Biochemist: The target is the molybdopterin synthase catalytic subunit from the Bacteroidota/Chlorobiota group: MEPPSDRDWWSALTEEPLDVGAVHAFLADERAGGTCVFVGTSRRWTDGAETDLLTYEAYPDMAEAELARLAVVAAERWDAVKVAVLHRTGAVPPPEASVAVGVACPHRAEAFEAARWLIDTLKESVPIWKTEHADRDA

The starting nanobody, numbered sequentially along its chain, is: QVQLQESGGGLVQAGGSLRLSCAASGTTSRFDDMGWYRQAPGKEREFVATIFYKGTTYYADSVKGRFTISRDNAKNTVYLQMNSLKPEDTAVYYCAVRSADSPPRPYWGQGTQVTVSS

Co-folded model of the target and the binder:
Amino acid sequence: MEPPSDRDWWSALTEEPLDVGAVHAFLADERAGGTCVFVGTSRRWTDGAETDLLTYEAYPDMAEAELARLAVVAAERWDAVKVAVLHRTGAVPPPEASVAVGVACPHRAEAFEAARWLIDTLKESVPIWKTEHADRDA
Amino acid sequence: QVQLQESGGGLVQAGGSLRLSCAASGTTSRFDDMGWYRQAPGKEREFVATIFYKGTTYYADSVKGRFTISRDNAKNTVYLQMNSLKPEDTAVYYCAVRSADSPPRPYWGQGTQVTVSS
Repeated sequence: MEPPSDRDWWSALTEEPLDVGAVHAFLADERAGGTCVFVGTSRRWTDGAETDLLTYEAYPDMAEAELARLAVVAAERWDAVKVAVLHRTGAVPPPEASVAVGVACPHRAEAFEAARWLIDTLKESVPIWKTEHADRDA
Repeated sequence: QVQLQESGGGLVQAGGSLRLSCAASGTTSRFDDMGWYRQAPGKEREFVATIFYKGTTYYADSVKGRFTISRDNAKNTVYLQMNSLKPEDTAVYYCAVRSADSPPRPYWGQGTQVTVSS
């Protein structure tokens, strides 16, 4: 997956593993003094239950539009110089990343606030469903 | 409470144009984004276009180059200029707006029918 070259916000829905290094590289900008990256990962254990695999399904056109919308809103509300919002679909085995959000701002407070808002809002509004599989294959 | 007044739908021949409007009113500090979605019979609702408070636009690929979204922040009104209409554009078009003060769910309009005849 490739970051955009023609704008300062990057949204993507992909079946490929997320490249958090590329997200960090995209966010680098001489205008920024604070960058916050959040990575949500698949966990082996949730509330005491073992999860062997997460799968994520999406309504792709709506999910892509919503990810783009969130990136632009975050950039406008916190005056971010760059924003990235990426979500993986398909199988995401522990400990792989399912979501990466990143915000670069002139100062750190806004970067933290926008990143927090992005991940919290994304979980509420993006039409992506996860299914936890506790498969005990022989 | 946010209220939406949609207008501008109707029947048009292929190749024609329509302009949709949606005026938002109610108690809020500002609307982060205002946009349009559409739903054809038997199909799922799909994204059409969004315009953000500072003027950034985002379009579905199927309408790029034919549709133009704009907004008037003083009137809290979003417009969709639809040119070069095709029968495939036939749908109910829904205005969707989001306020800076509310949860991430949009406020939805009632919908306006756009019908493009061959």

Structural biologist: All structures and effects on binding here are computed predictions, presumably reasonable guesses but not measurements.

Biochemist: How does predicted affinity change with F52Q in the binder's CDR2?

Structural biologist: F52 rests against the target's R69, V72 and V73. Predicted affinity falls sharply. The variant cannot be placed reliably on the target, perhaps because polar glutamine is a poor substitute for a ring covering two valines.

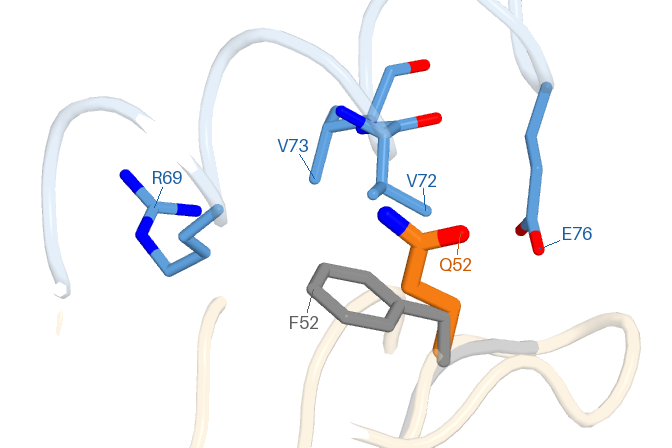
F52Q laid onto the earlier pose, with the old side chain gray, the new one orange, and target R69, V72, V73 and E76 blue. Only one of the repeated predictions is pictured each time, with dashes for its possible hydrogen bonds; the text follows the consensus of the predictions, so the two can differ.

Biochemist: Say we put P103L and P104S into CDR3. Gain, loss, or no real change?

Structural biologist: P103 has no steady partner, while P104 lies against target T121, E124 and S125. A predicted gain, so both carry forward. L103 contacts target R77 and W117 and makes a backbone hydrogen bond to R69, while S104 hydrogen-bonds to E124. Either edit might outweigh binder D32 losing its V73 and R77 contacts and sitting near the target's acidic E76.

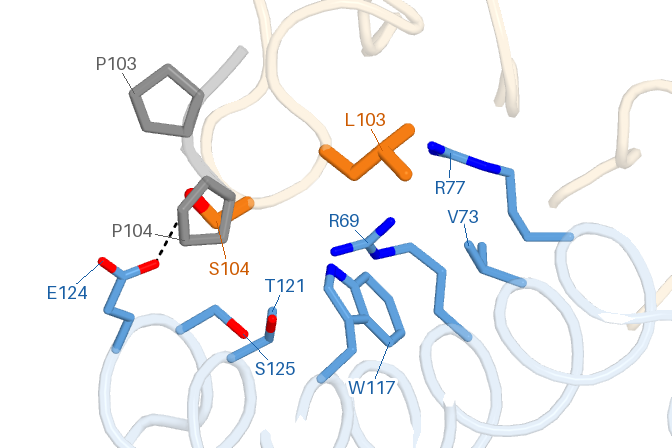
P103L and P104S with target R69, R77, W117, T121 and E124.

Biochemist: Is it predicted to bind better with Y53S, K54R, Y58I and L103P?

Structural biologist: On the target, our Y53 grazes E76, our K54 holds E76 and D79, our Y58 touches W9 and A68, and our L103 meets R69, R77 and W117. Yes, it is predicted to, making this the best design so far. S53 hydrogen-bonds to E76, R54 and I58 keep the same partners, P103 trades R77 for target T121, and binder D32 regains V73 and leaves E76. The new hydrogen bond may help, but no edit is isolated.

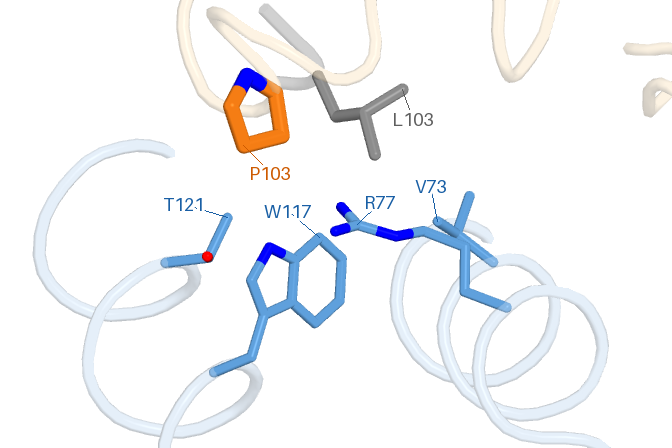
L103P with target V73, R77, W117 and T121.

Biochemist: What happens to predicted affinity with R54T?

Structural biologist: R54 lies against target E76, shares hydrogen bonds with it involving both backbones, and forms a salt bridge with D79. Predicted affinity falls steeply. T54 still touches and hydrogen-bonds to E76, but the backbone bonds and bridge disappear. Binder D32, S53 and P103 also lose contacts. Threonine branches next to the backbone, which may distort the loop and matter more than the lost charge.

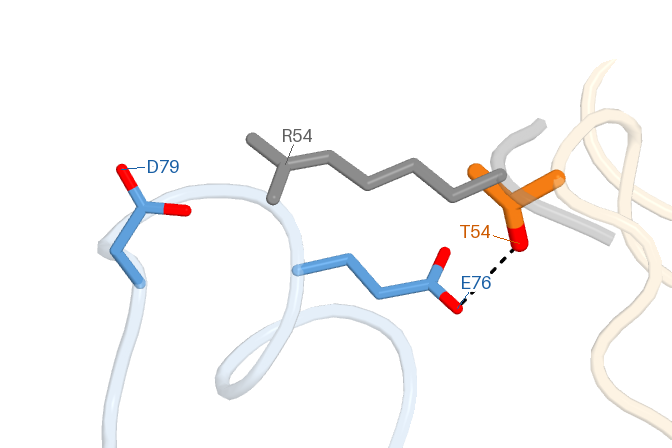
R54T with target E76 and D79.

Biochemist: Suppose we add D33Y, F52L, T56W and P103V. Gain, loss, or neither?

Structural biologist: D33 forms a salt bridge with target R69, F52 covers R69, V72 and V73, binder T56 touches V72, and P103 meets R69, W117 and T121. A large predicted loss, with no dependable binding arrangement. Removing the bridge, losing the ring or crowding V72 with tryptophan could each contribute.

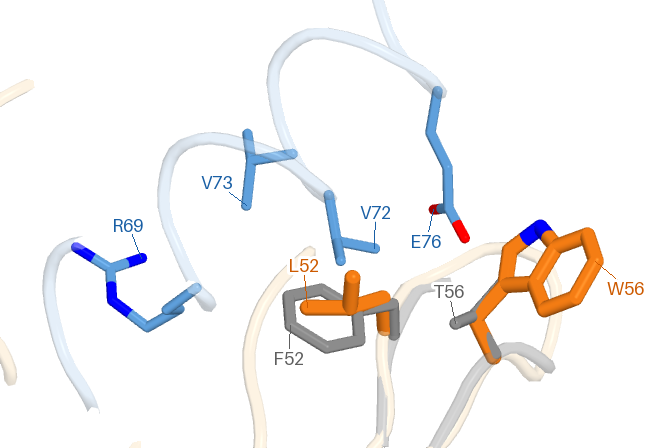
F52L and T56W laid onto the earlier pose, with target R69, V72, V73 and E76.

Biochemist: Is predicted binding better with T28S, S53Y, R98H and P106R?

Structural biologist: T28 and P106 lack steady contacts, and S53 hydrogen-bonds to target E76. R98 pairs with target E66 but presses against the similarly positive R69. No, predicted binding is about the same, so none is kept. S28 stays free, Y53 bonds to E76 through backbone, and H98 hydrogen-bonds to R69. R106 now pairs with E66 near R69, so the charge conflict may simply have moved.

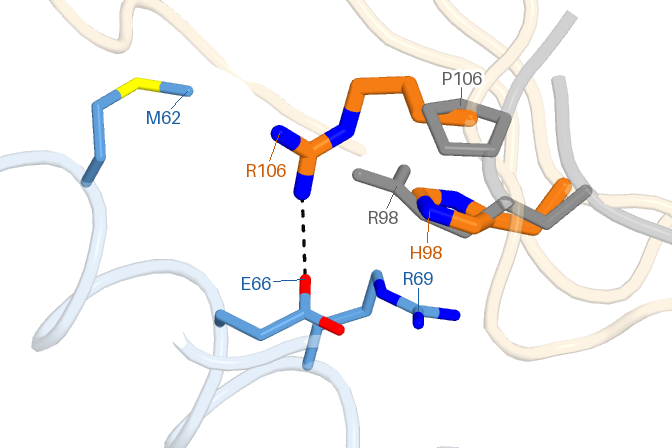
R98H and P106R with target M62, E66 and R69.

Biochemist: Describe the effect of A100Y in CDR3.

Structural biologist: A100 only brushes target R77. Predicted affinity holds steady, and alanine stays. Y100 leans on R77 and adds a backbone hydrogen bond; the contacts don't explain why that brings no benefit.

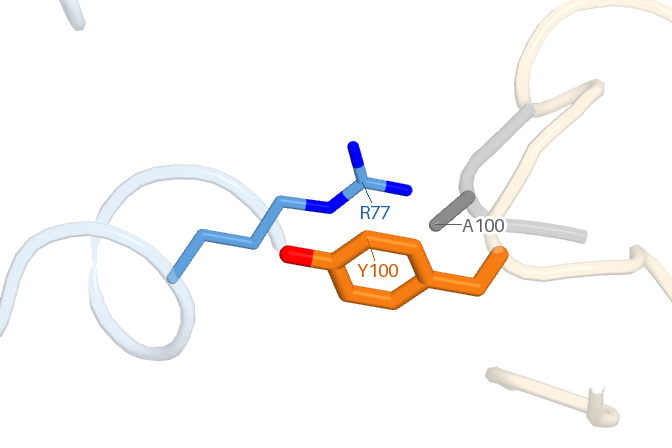
A100Y with target R77.

Biochemist: Say this round brings D33S, R98Y, A100P and P103L. Gain, loss, or no real change?

Structural biologist: D33 and R98 form salt bridges with target R69 and E66 respectively, A100 skims R77, and P103 meets R69, W117 and T121. No real change is predicted, so these are dropped. S33 and Y98 replace the bridges with hydrogen bonds, P100 still skims R77, and L103 swaps T121 for R77. Less repulsion beside R69 might offset the lost bridges.

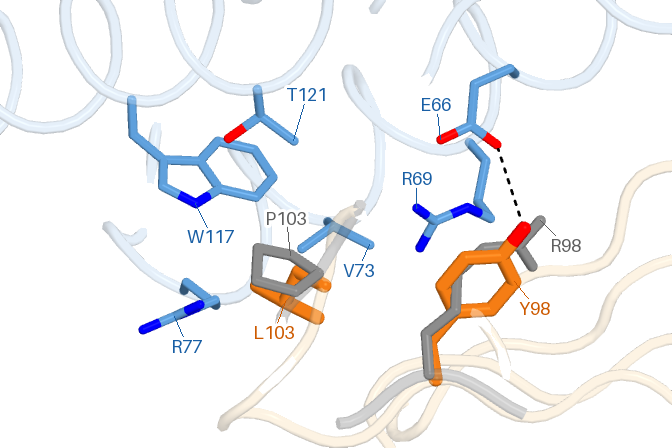
P103L and R98Y with target E66, R69, R77, W117 and T121.

Biochemist: Is it expected to bind better with R98H alone?

Structural biologist: R98 still pairs with target E66 while lying against R69. Yes, predicted binding improves, giving a new best design so far. H98 gives up the bridge but touches and hydrogen-bonds to R69. Histidine is mostly neutral, so relieving repulsion and adding that bond probably outweigh the loss.

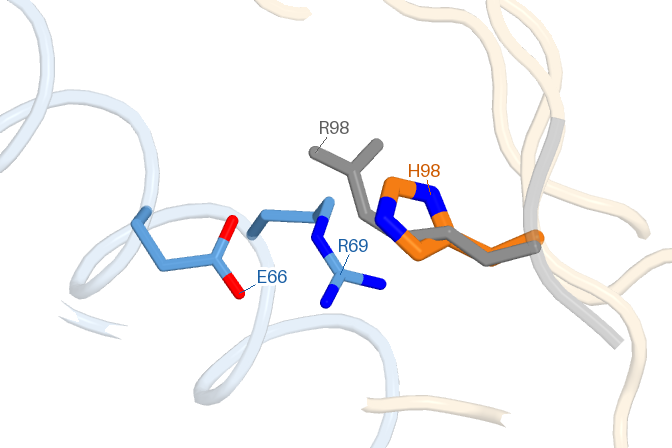
R98H with target E66 and R69.

Biochemist: How does predicted affinity respond to R54Y, H98Y, P103W and S104R?

Structural biologist: R54 holds target E76 and D79, H98 and P103 bond to target R69, P103 also touches W117 and T121, and S104 bonds to E124. Predicted affinity drops a long way, and no trustworthy complex emerges. The bulkier CDR3 side chains may not fit, though no single edit can be blamed.

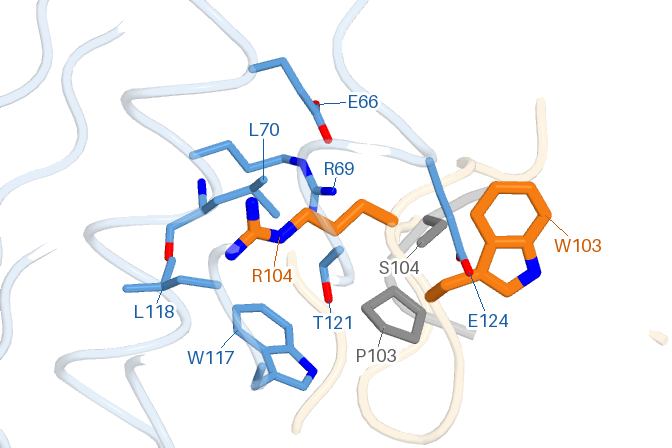
S104R and P103W laid onto the earlier pose, with target R69, W117, T121 and E124.

Biochemist: Suppose we make T56S in CDR2. Gain, loss, or neither?

Structural biologist: T56 sits against target V72. No real change in predicted binding, so threonine remains. S56 exchanges that contact for a hydrogen bond to target E76, while binder S104 picks up S125. It looks like an even trade.

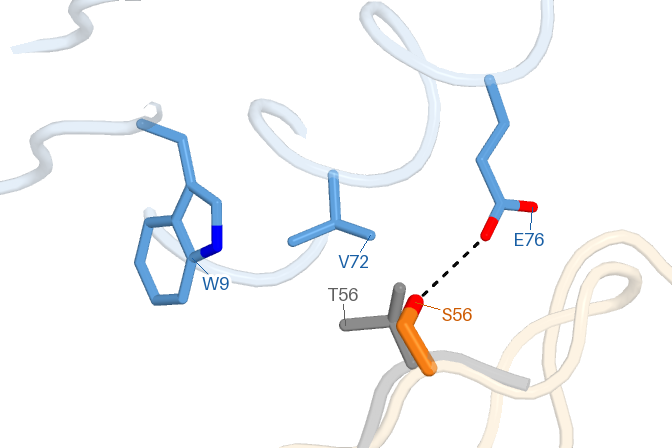
T56S with target W9, V72 and E76.

Biochemist: Is modelled binding better with S53Y and R54K?

Structural biologist: Both current residues hydrogen-bond to target E76, and R54 also pairs with D79. No, it is predicted to be about the same, and neither edit is kept. Y53 hardly reaches E76, while K54 loses one hydrogen bond but retains the other and the bridge. Lysine seems an adequate substitute, and the serine's bond looks dispensable.

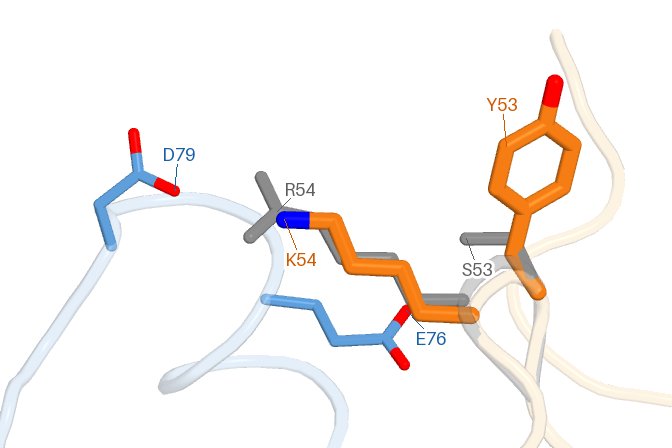
S53Y and R54K with target E76 and D79.

Biochemist: Describe the change with D32G, D33E, F52P and R54N.

Structural biologist: In CDR1, D32 touches target V73 and D33 pairs with R69. In CDR2, F52 covers the target's R69 and both valines, and R54 holds E76 and D79. Predicted affinity falls greatly, leaving no credible placement to read contacts from. Proline removes the aromatic ring and constrains the backbone, a plausible cause, but the other edits could contribute.

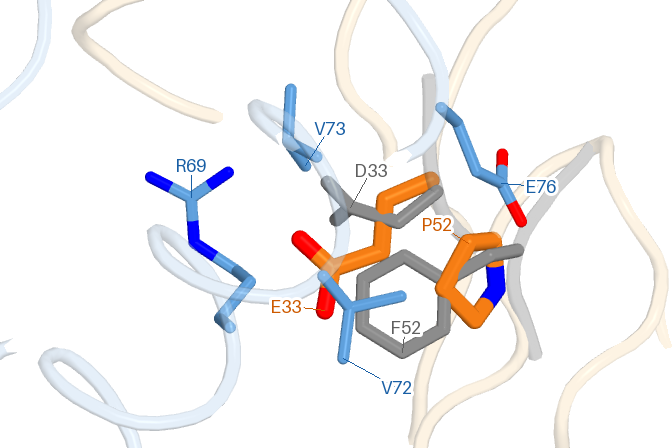
D33E and F52P laid onto the earlier pose, with target R69, V72, V73 and E76.

Biochemist: Say we introduce F52Y, S53Y, R54K and I58Y. Gain, loss, or no real change?

Structural biologist: F52 covers that same patch, S53 and R54 bond to target E76, R54 pairs with D79, and I58 touches target W9 and A68. A predicted loss. Y52 and K54 preserve their contacts and Y53 makes a backbone bond to E76, while Y58 hydrogen-bonds to W9 but leaves A68. Although binder D32 gains a bridge to R77, framework Y37 and F47 lose target M62 and A65. The added bulk may tilt the framework away.

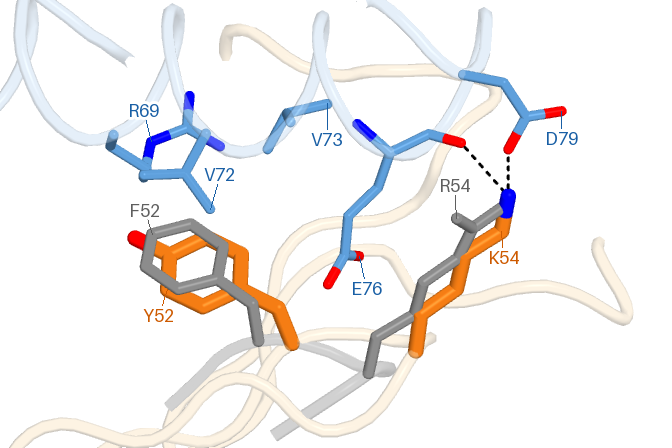
F52Y and R54K with target R69, V72, V73, E76 and D79.

Biochemist: Is it predicted to bind better with D33V and S104E?

Structural biologist: D33 has its bridge to target R69, and S104 its hydrogen bond to target E124. No, predicted binding is worse. V33 and E104 touch those partners without either bond, and binder D32, R54 and P103 each lose a contact. Removing a charge pair and putting two acids together could both hurt.

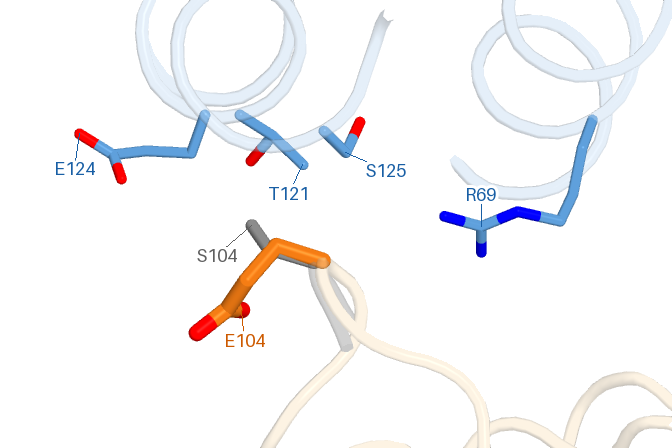
S104E with target R69, T121, E124 and S125.

Biochemist: What does R54L do to predicted affinity?

Structural biologist: R54 rests on target E76, hydrogen-bonds with it and pairs with D79. Predicted affinity holds steady, so arginine stays. L54 loses the bridge but still lies against E76 and keeps a backbone hydrogen bond. Compared with threonine, this suggests that loop shape matters more than charge here.

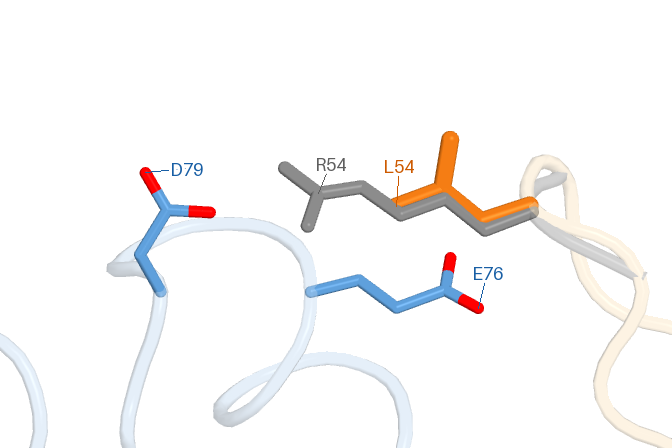
R54L with target E76 and D79.

Biochemist: Which design is best overall?

Structural biologist: The one from round nine, carrying Y53S, K54R, Y58I, R98H and P104S, with proline restored at 103. Its modelled interface is confident, and it is predicted to bind far better than the start: QVQLQESGGGLVQAGGSLRLSCAASGTTSRFDDMGWYRQAPGKEREFVATIFSRGTTIYADSVKGRFTISRDNAKNTVYLQMNSLKPEDTAVYYCAVHSADSPSRPYWGQGTQVTVSS

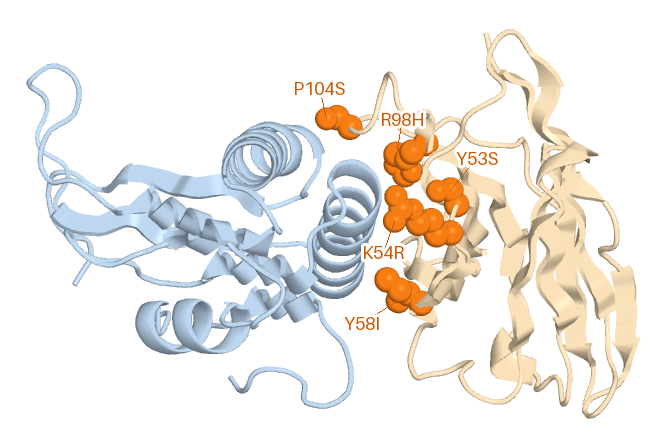
The final complex, with the target pale blue, the binder pale orange and side chains that differ from the start as orange spheres.

Biochemist: What does this target want from a binder?

Structural biologist: The predictions favor covering the helical surface around its R69, V72, V73 and E76. On the binder, that means phenylalanine at 52, with aspartate at 33 and histidine at 98 as partners for R69. Position 54 should preserve the backbone bond to E76, as arginine, lysine and leucine do.

Around that core, the favored binder has proline at 103 against target W117 and T121, a small polar serine at 104 for E124, and isoleucine at 58 against W9 and A68. Its framework Y37 and F47 rest on target M62 and A65. Binder positions 53, 56 and 100 tolerate some variation.

The predictions argue against glutamine at 52, threonine at 54 and a positive charge beside target R69. Less certainly, since those edits come in groups, they also disfavor valine at 33, a large charged residue at 104, and tryptophan at 56 or 103.